# Editing a minibinder against a DUF4258 protein

The target is a DUF4258 domain-containing protein from an Oligoflexia bacterium.

Target sequence: MTTFLKIRRDLRRGHFKLTIHARERMDDRSIFEGDIINVGLSCFDQFYSKKHESYNFTGYALDERVVTVACDYDNETLIITMFLEGD

Starting binder: MSEELKEILEEIIEEIDEIINKILKIAHNEWEEIRKIFEEALEKAKEDPELYSLIERLRRRVPRKVFMGIVRKFQEIYNVIDELEDLVEQ

Computed backbone of the complex, before any changes:
Amino acid sequence: MTTFLKIRRDLRRGHFKLTIHARERMDDRSIFEGDIINVGLSCFDQFYSKKHESYNFTGYALDERVVTVACDYDNETLIITMFLEGD
Amino acid sequence: MSEELKEILEEIIEEIDEIINKILKIAHNEWEEIRKIFEEALEKAKEDPELYSLIERLRRRVPRKVFMGIVRKFQEIYNVIDELEDLVEQ
């Protein structure tokens, strides 16, 4: 099972931790855990960023905003940050 | 569970997940094409407020019903996949 698959499974199950930065970004953008779960369910694009050393997943929040979630993985999924389309 | 069966089940899970992600990518791409058509239609209707309003209402409803309906159907499949993944990892 690839690292991308492991992270998407964690996202759709709600099994993830958030950095302090990620929590602040969610608060600023009115993004909730349910929105992150929906990104995992609706993920239509994914890539690894060598520059940021992160696994990135793009999907939809529950209100249909396009959200990209940047994650690190070490036996568990850590959400580093996220951004909206147009950020 | 035997190691051979675990490997077969993991392969099935990965193949189903890949199919789902391909379908989601296709659906998103088709939505982007439809969105461009709506934007062109709105530009051509900009001097007809009644037509503009009707096109805008349709633009807001079509992608929500199509794309999110697909996501909800796949959630049912993922519920079964998640149960199978838990069994494989025991």

All structures and binding changes here are computed predictions, and none has been confirmed by measurement.

## Design 1

Problem: How does p.Met68Gln alter the starting binder's interaction with the target?

Solution: The predicted interaction is diminished. Met68, on the binder's second helix, packs against target Glu64, while the more polar glutamine finds no lasting partner. The pose shifts, and binder Asp82 and Glu85 lose contacts with target Arg13 and Arg12, respectively. Methionine may help hold the helix in place. The starting binder remains the template for further edits.

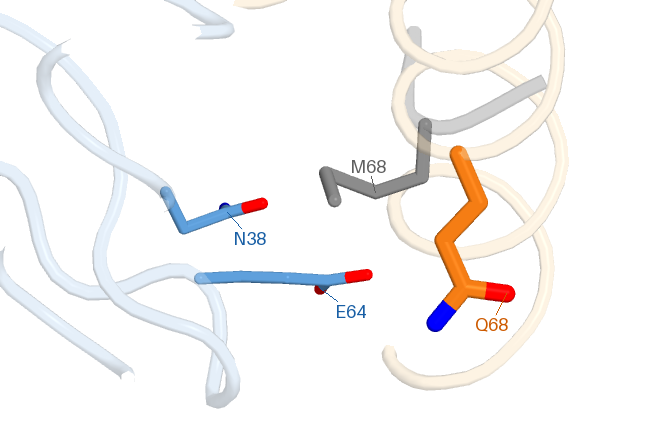
The p.Met68Gln site near target Asn38 and Glu64, with the old side chain in gray, the new one in orange and target residues in blue. Here and below, any dashes link polar atoms that lie close in one sampled model; only those that persist from model to model count as bonds in the text.

## Design 2

Problem: What's the binding verdict on p.Phe67Met?

Solution: Very unfavorable, with much weaker predicted binding. In the template, Phe67 on the second helix rests against Tyr60 in a target strand. With methionine, the binder has no reliable pose, so there are no new contacts to interpret. A flexible chain is probably a poor substitute for a flat aromatic ring here. Phe67 stays.

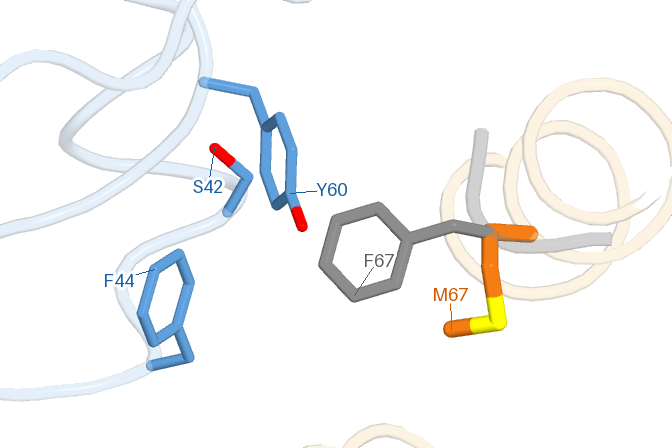
The p.Phe67Met variant laid onto the template's pose, beside target Ser42, Phe44 and Tyr60.

## Design 3

Problem: What effect does p.Asn21Gly have on affinity?

Solution: There is no discernible effect on predicted affinity. Asn21, on the binder's first helix, only grazes target Cys43, and glycine does the same. Elsewhere, binder Lys25 gains packing against target Asp45, and binder Asp82 loses a backbone hydrogen bond to target Arg13. The asparagine side chain seems to contribute little, and the template is unchanged.

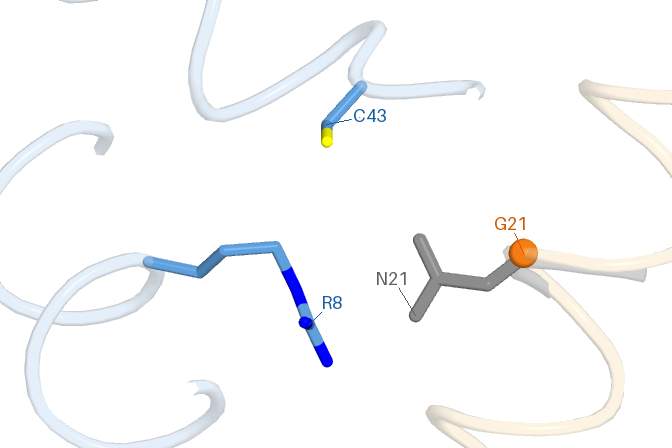
The p.Asn21Gly site with target Arg8 and Cys43.

## Design 4

Problem: Should I prioritize p.Phe67Leu when choosing which binders to make?

Solution: No, predicted binding falls. Leucine still packs against target Tyr60, and binder Asn21 and Tyr78 even gain hydrogen bonds to target Arg8. Taken with the methionine result, this suggests that hydrophobicity alone is not enough at position 67, and that the size and shape of the ring matter. The template keeps Phe67.

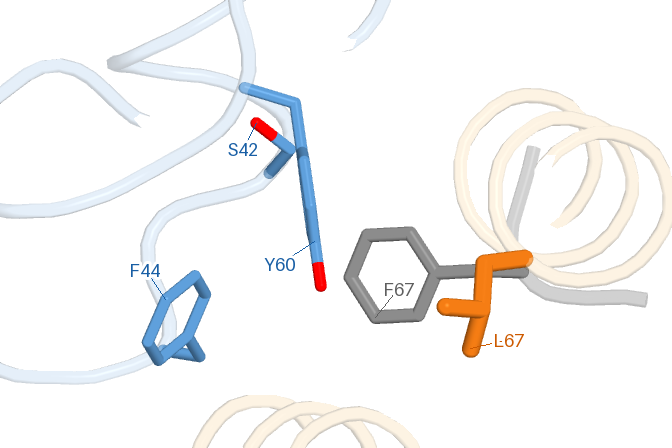
The p.Phe67Leu site with target Ser42, Phe44 and Tyr60.

## Design 5

Problem: Is p.Leu24Phe expected to keep, gain or lose binding?

Solution: It is expected to lose binding. Leu24, on the first helix, sits against target Ser42 and Phe44. Phenylalanine retains those neighbors and also reaches Leu41 and Cys43. Touching more of the target need not mean fitting it better, and the larger ring may crowd a space that suits leucine. The edit is dropped.

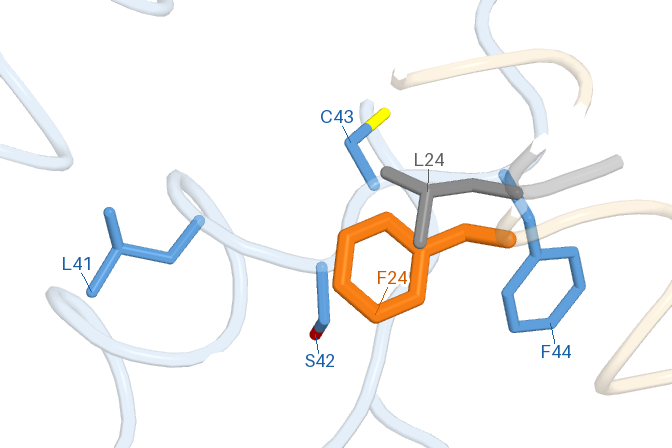
The p.Leu24Phe site with target Leu41, Ser42, Cys43 and Phe44.

## Design 6

Problem: Does the binder bind better with p.Asn21Asp?

Solution: No, it is predicted to bind worse. Asn21 only brushes target Cys43, yet with aspartate the complex cannot be modelled with confidence. Since glycine is tolerated, the likelier cause is the added negative charge, rather than the loss of anything asparagine provides. The template keeps Asn21.

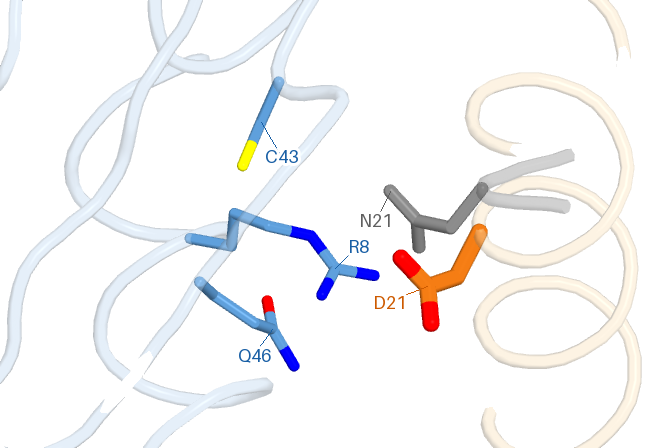
The p.Asn21Asp site with target Arg8, Cys43 and Gln46.

## Design 7

Problem: How does p.His28Asn alter the interaction?

Solution: The modelled interaction is diminished. His28, on the first helix, packs against target Phe44 and forms a hydrogen bond with target Tyr60. Asparagine does both too, so the contacts alone do not explain the decline. Histidine's ring may simply fill the space between these aromatic residues better than a small amide. His28 stays.

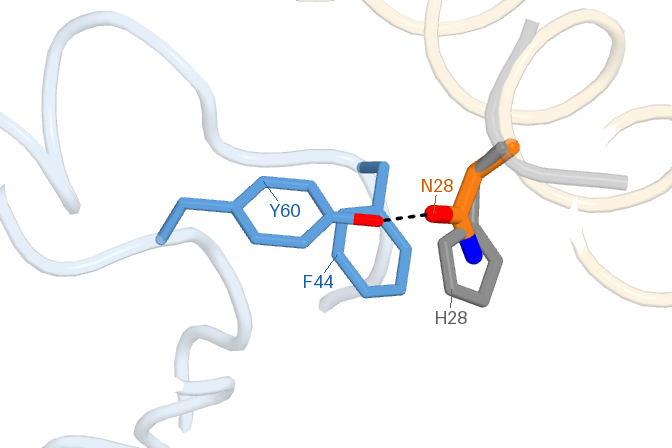
The p.His28Asn site with target Phe44 and Tyr60.

## Design 8

Problem: What's the binding verdict on p.Lys25Leu?

Solution: Indifferent, with no real change in predicted binding. Lys25, on the first helix, lies against target Phe44 and forms a salt bridge with target Asp45. Leucine keeps the packing and gives up the bridge. Either that charge pair is worth little or leucine's hydrophobic surface makes up for it. The template retains lysine.

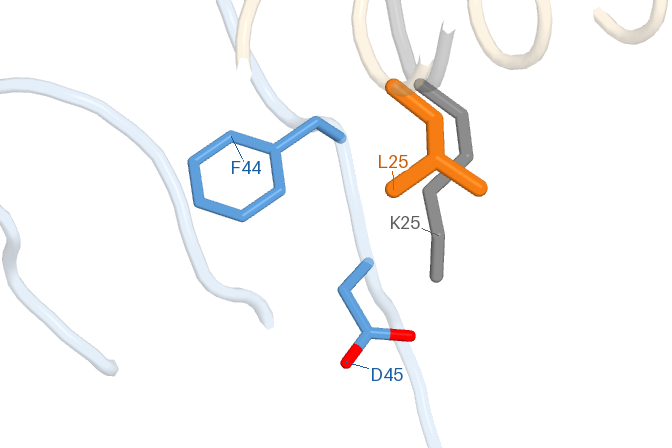
The p.Lys25Leu site with target Phe44 and Asp45.

## Design 9

Problem: What effect does p.His28Tyr have on affinity?

Solution: Predicted affinity decreases. Tyrosine could in principle match histidine's packing on target Phe44 and its hydrogen bond to Tyr60, but this variant yields no dependable pose. With both a smaller and a larger replacement faring worse, position 28 appears to need something close to histidine's size and geometry. The edit is set aside.

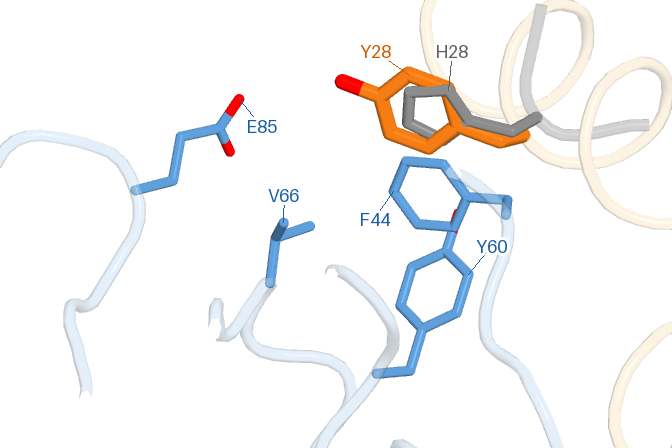
The p.His28Tyr site with target Phe44, Tyr60, Val66 and Glu85.

## Design 10

Problem: Should I prioritize p.Pro63Phe?

Solution: Yes, predicted binding rises sharply. Pro63, on the second helix, makes no steady contact with the target, whereas phenylalanine packs against target Tyr60 and Glu64. Binder Trp31 also settles against Tyr60, and binder Arg59 forms a salt bridge with Glu64.

There are losses too: binder Arg64 stops packing on target Glu64, and binder Glu85 gives up its salt bridges to target Arg12 and Arg13. The gain probably comes from completing an aromatic cluster around Tyr60, though removing proline may also change the local backbone. This design becomes the template.

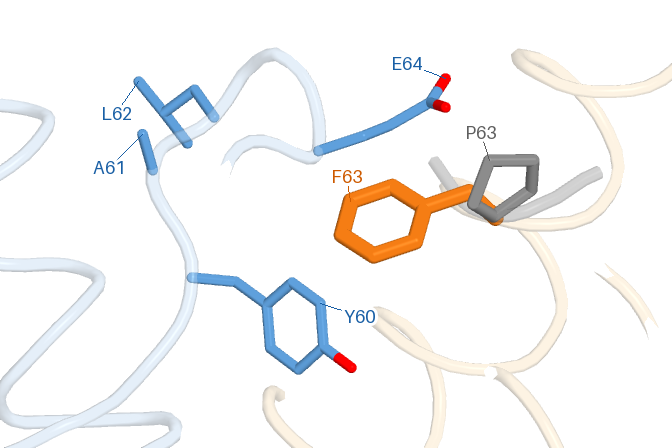
The p.Pro63Phe site with target Tyr60, Ala61, Leu62 and Glu64, with the old binder laid onto the new pose.

## Design 11

Problem: Is p.Leu5Ile in the binder expected to keep, gain or lose binding?

Solution: It is expected to keep binding at about the same level. Neither leucine nor isoleucine at this position, early in the first helix, has a persistent contact with the target. Swapping similar hydrophobic side chains away from the interface would be expected to matter little. The template stays as it is.

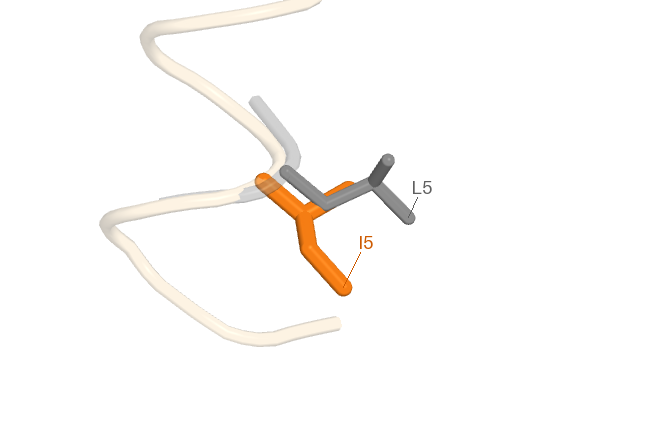
The binder's p.Leu5Ile site, with no target residue close enough to draw.

## Design 12

Problem: Does the binder bind better with p.Glu85Met?

Solution: Yes, it is predicted to bind better. Binder Glu85, near the end of the second helix, packs on target Met1 and forms a salt bridge with target Arg9. Methionine trades that bridge for packing across target Met1, Leu5 and Arg9. Binder Asp86 picks up a bridge to Arg9, while binder Glu10 and Val88 close in on Met1.

A nonpolar side chain seems to suit this patch, especially when neighboring acids can satisfy the arginine. The template now carries p.Pro63Phe/p.Glu85Met.

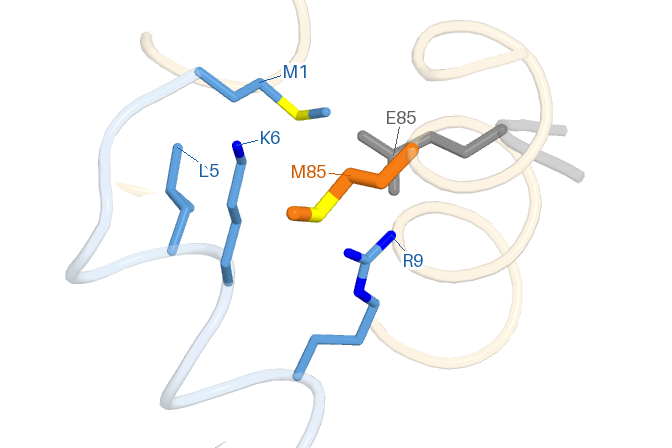
The binder's p.Glu85Met site with target Met1, Leu5, Lys6 and Arg9.

## Design 13

Problem: How does p.Asn21Asp alter the interaction in the current template?

Solution: The predicted interaction is again diminished. Asn21 lightly touches target Arg8 and Cys43, and this time aspartate forms a salt bridge with Arg8. Binder Asp82 also gains a bridge to target Arg13, while binder Lys25 loses its packing on target Asp45.

The new charge pairs evidently do not pay for the edit. Perhaps aspartate is costly to shield from water here, or it repels binder Asp17, one helical turn away. Asn21 stays.

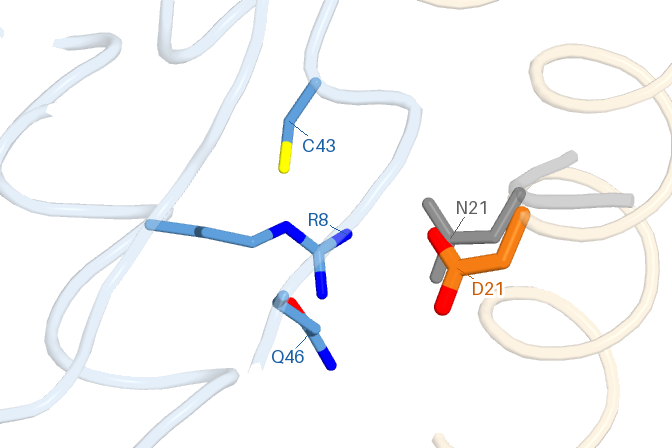
The p.Asn21Asp edit in the current template, with target Arg8, Cys43 and Gln46.

## Design 14

Problem: What's the binding verdict on p.Glu39Asp?

Solution: Indifferent, as predicted binding hardly moves. The edit shortens an acidic side chain on the first helix, and neither version engages the target steadily. Binder Val88 loses its packing on target Met1, with no evident cost. The template keeps Glu39.

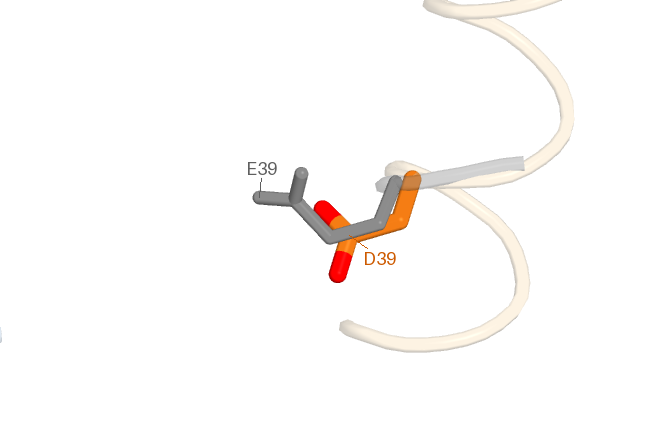
The p.Glu39Asp site, with no target residue near enough to show.

## Design 15

Problem: What effect does p.Tyr78Ser have on affinity?

Solution: Predicted affinity decreases. Tyr78, on the second helix, packs against target Arg12. Serine still touches that arginine, and binder Ile13 and Met85 gain contacts with target Leu5 and Lys6, respectively. A broad aromatic face offers arginine much more surface than serine can, which plausibly accounts for the decline. Tyr78 is retained.

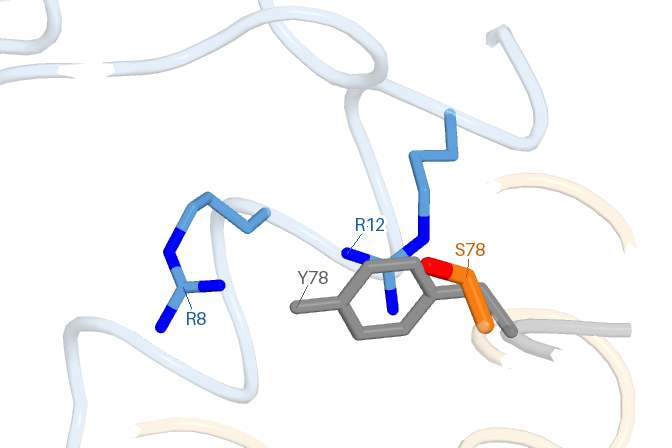
The p.Tyr78Ser site with target Arg8 and Arg12.

## Design 16

Problem: Should I prioritize p.Phe63Arg?

Solution: No, predicted binding falls. Like phenylalanine, arginine packs against target Tyr60 and Glu64, and it adds a salt bridge to Glu64. However, binder Trp31 loses its contact with Tyr60, although His28 gains packing there, and binder Leu24 no longer packs on target Ser42. The aromatic cluster appears more valuable than another charge pair. The template keeps Phe63.

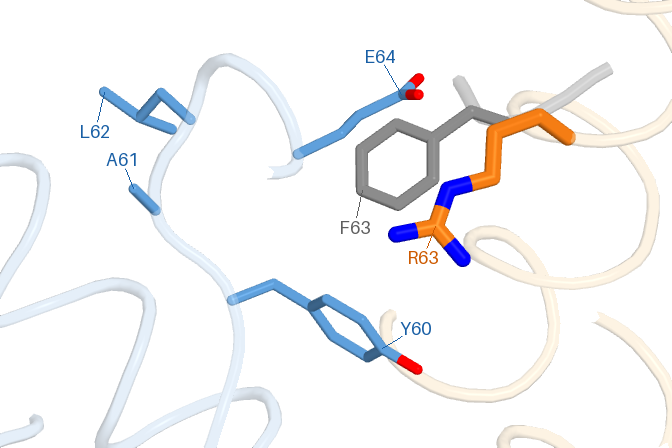
The p.Phe63Arg site with target Tyr60, Ala61, Leu62 and Glu64.

## Design 17

Problem: Is p.Gln75Glu expected to keep, gain or lose binding?

Solution: It is expected to keep binding much as before. Gln75, on the second helix, packs against target Leu41, and the similarly shaped glutamate does likewise. The contact probably depends on the carbon chain they share, with little regard for the charge at its tip. The edit is not carried forward.

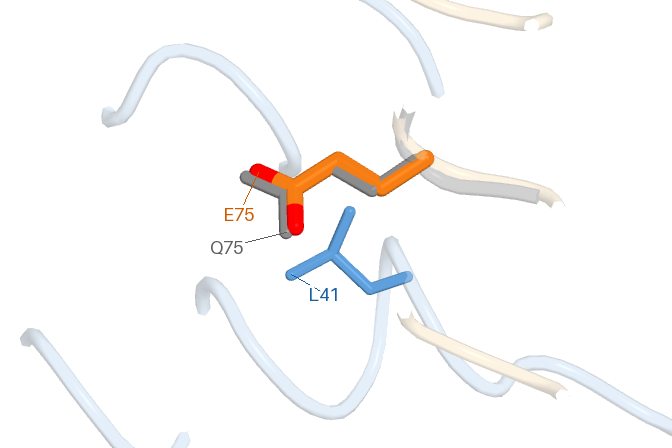
The p.Gln75Glu site with target Leu41.

## What this target wants from a binder

The best design overall is Design 12, carrying p.Pro63Phe/p.Glu85Met. Its modelled interface is confident, and it is predicted to bind far better than the starting binder.

Final binder: MSEELKEILEEIIEEIDEIINKILKIAHNEWEEIRKIFEEALEKAKEDPELYSLIERLRRRVFRKVFMGIVRKFQEIYNVIDELMDLVEQ

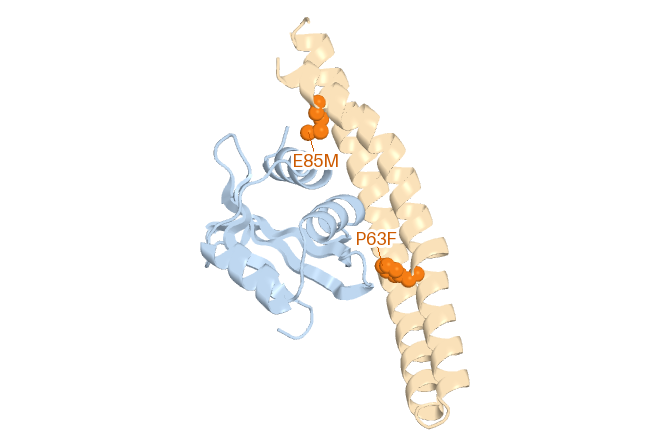
The whole final complex, with the target in pale blue, the binder in pale orange and the side chains that differ from the start as orange spheres.

The predictions favor rings around target Tyr60 and Phe44. That means phenylalanine at binder positions 63 and 67 and histidine at 28, with Trp31 joining the cluster. Next door, binder position 24 prefers leucine to a bulkier ring, while Val71 and Gln75 cover target Leu41. Methionine is also favored over glutamine at binder position 68, though that was tested only in the starting binder.

On the target's first helix, the predictions favor nonpolar packing flanked by acids. Binder Met85 covers target Met1, Leu5 and Arg9, and binder Tyr78 offers its ring to target Arg12. Binder Asp17, Asp82, Asp86 and Glu89 pair with the arginines along that helix, although none of these acids was edited. The conservative swaps at binder positions 5, 39 and 75 are tolerated, as are glycine at 21 and leucine at 25.

The predictions argue against giving up the rings at binder positions 63, 67 and 78, resizing His28, enlarging Leu24 or placing aspartate at 21. They also caution against chasing salt bridges: Asp21 and Arg63 each add one and fare worse, while Met85 gives one up and fares better. Against this target, well-fitted packing appears to count for more than an extra charge pair.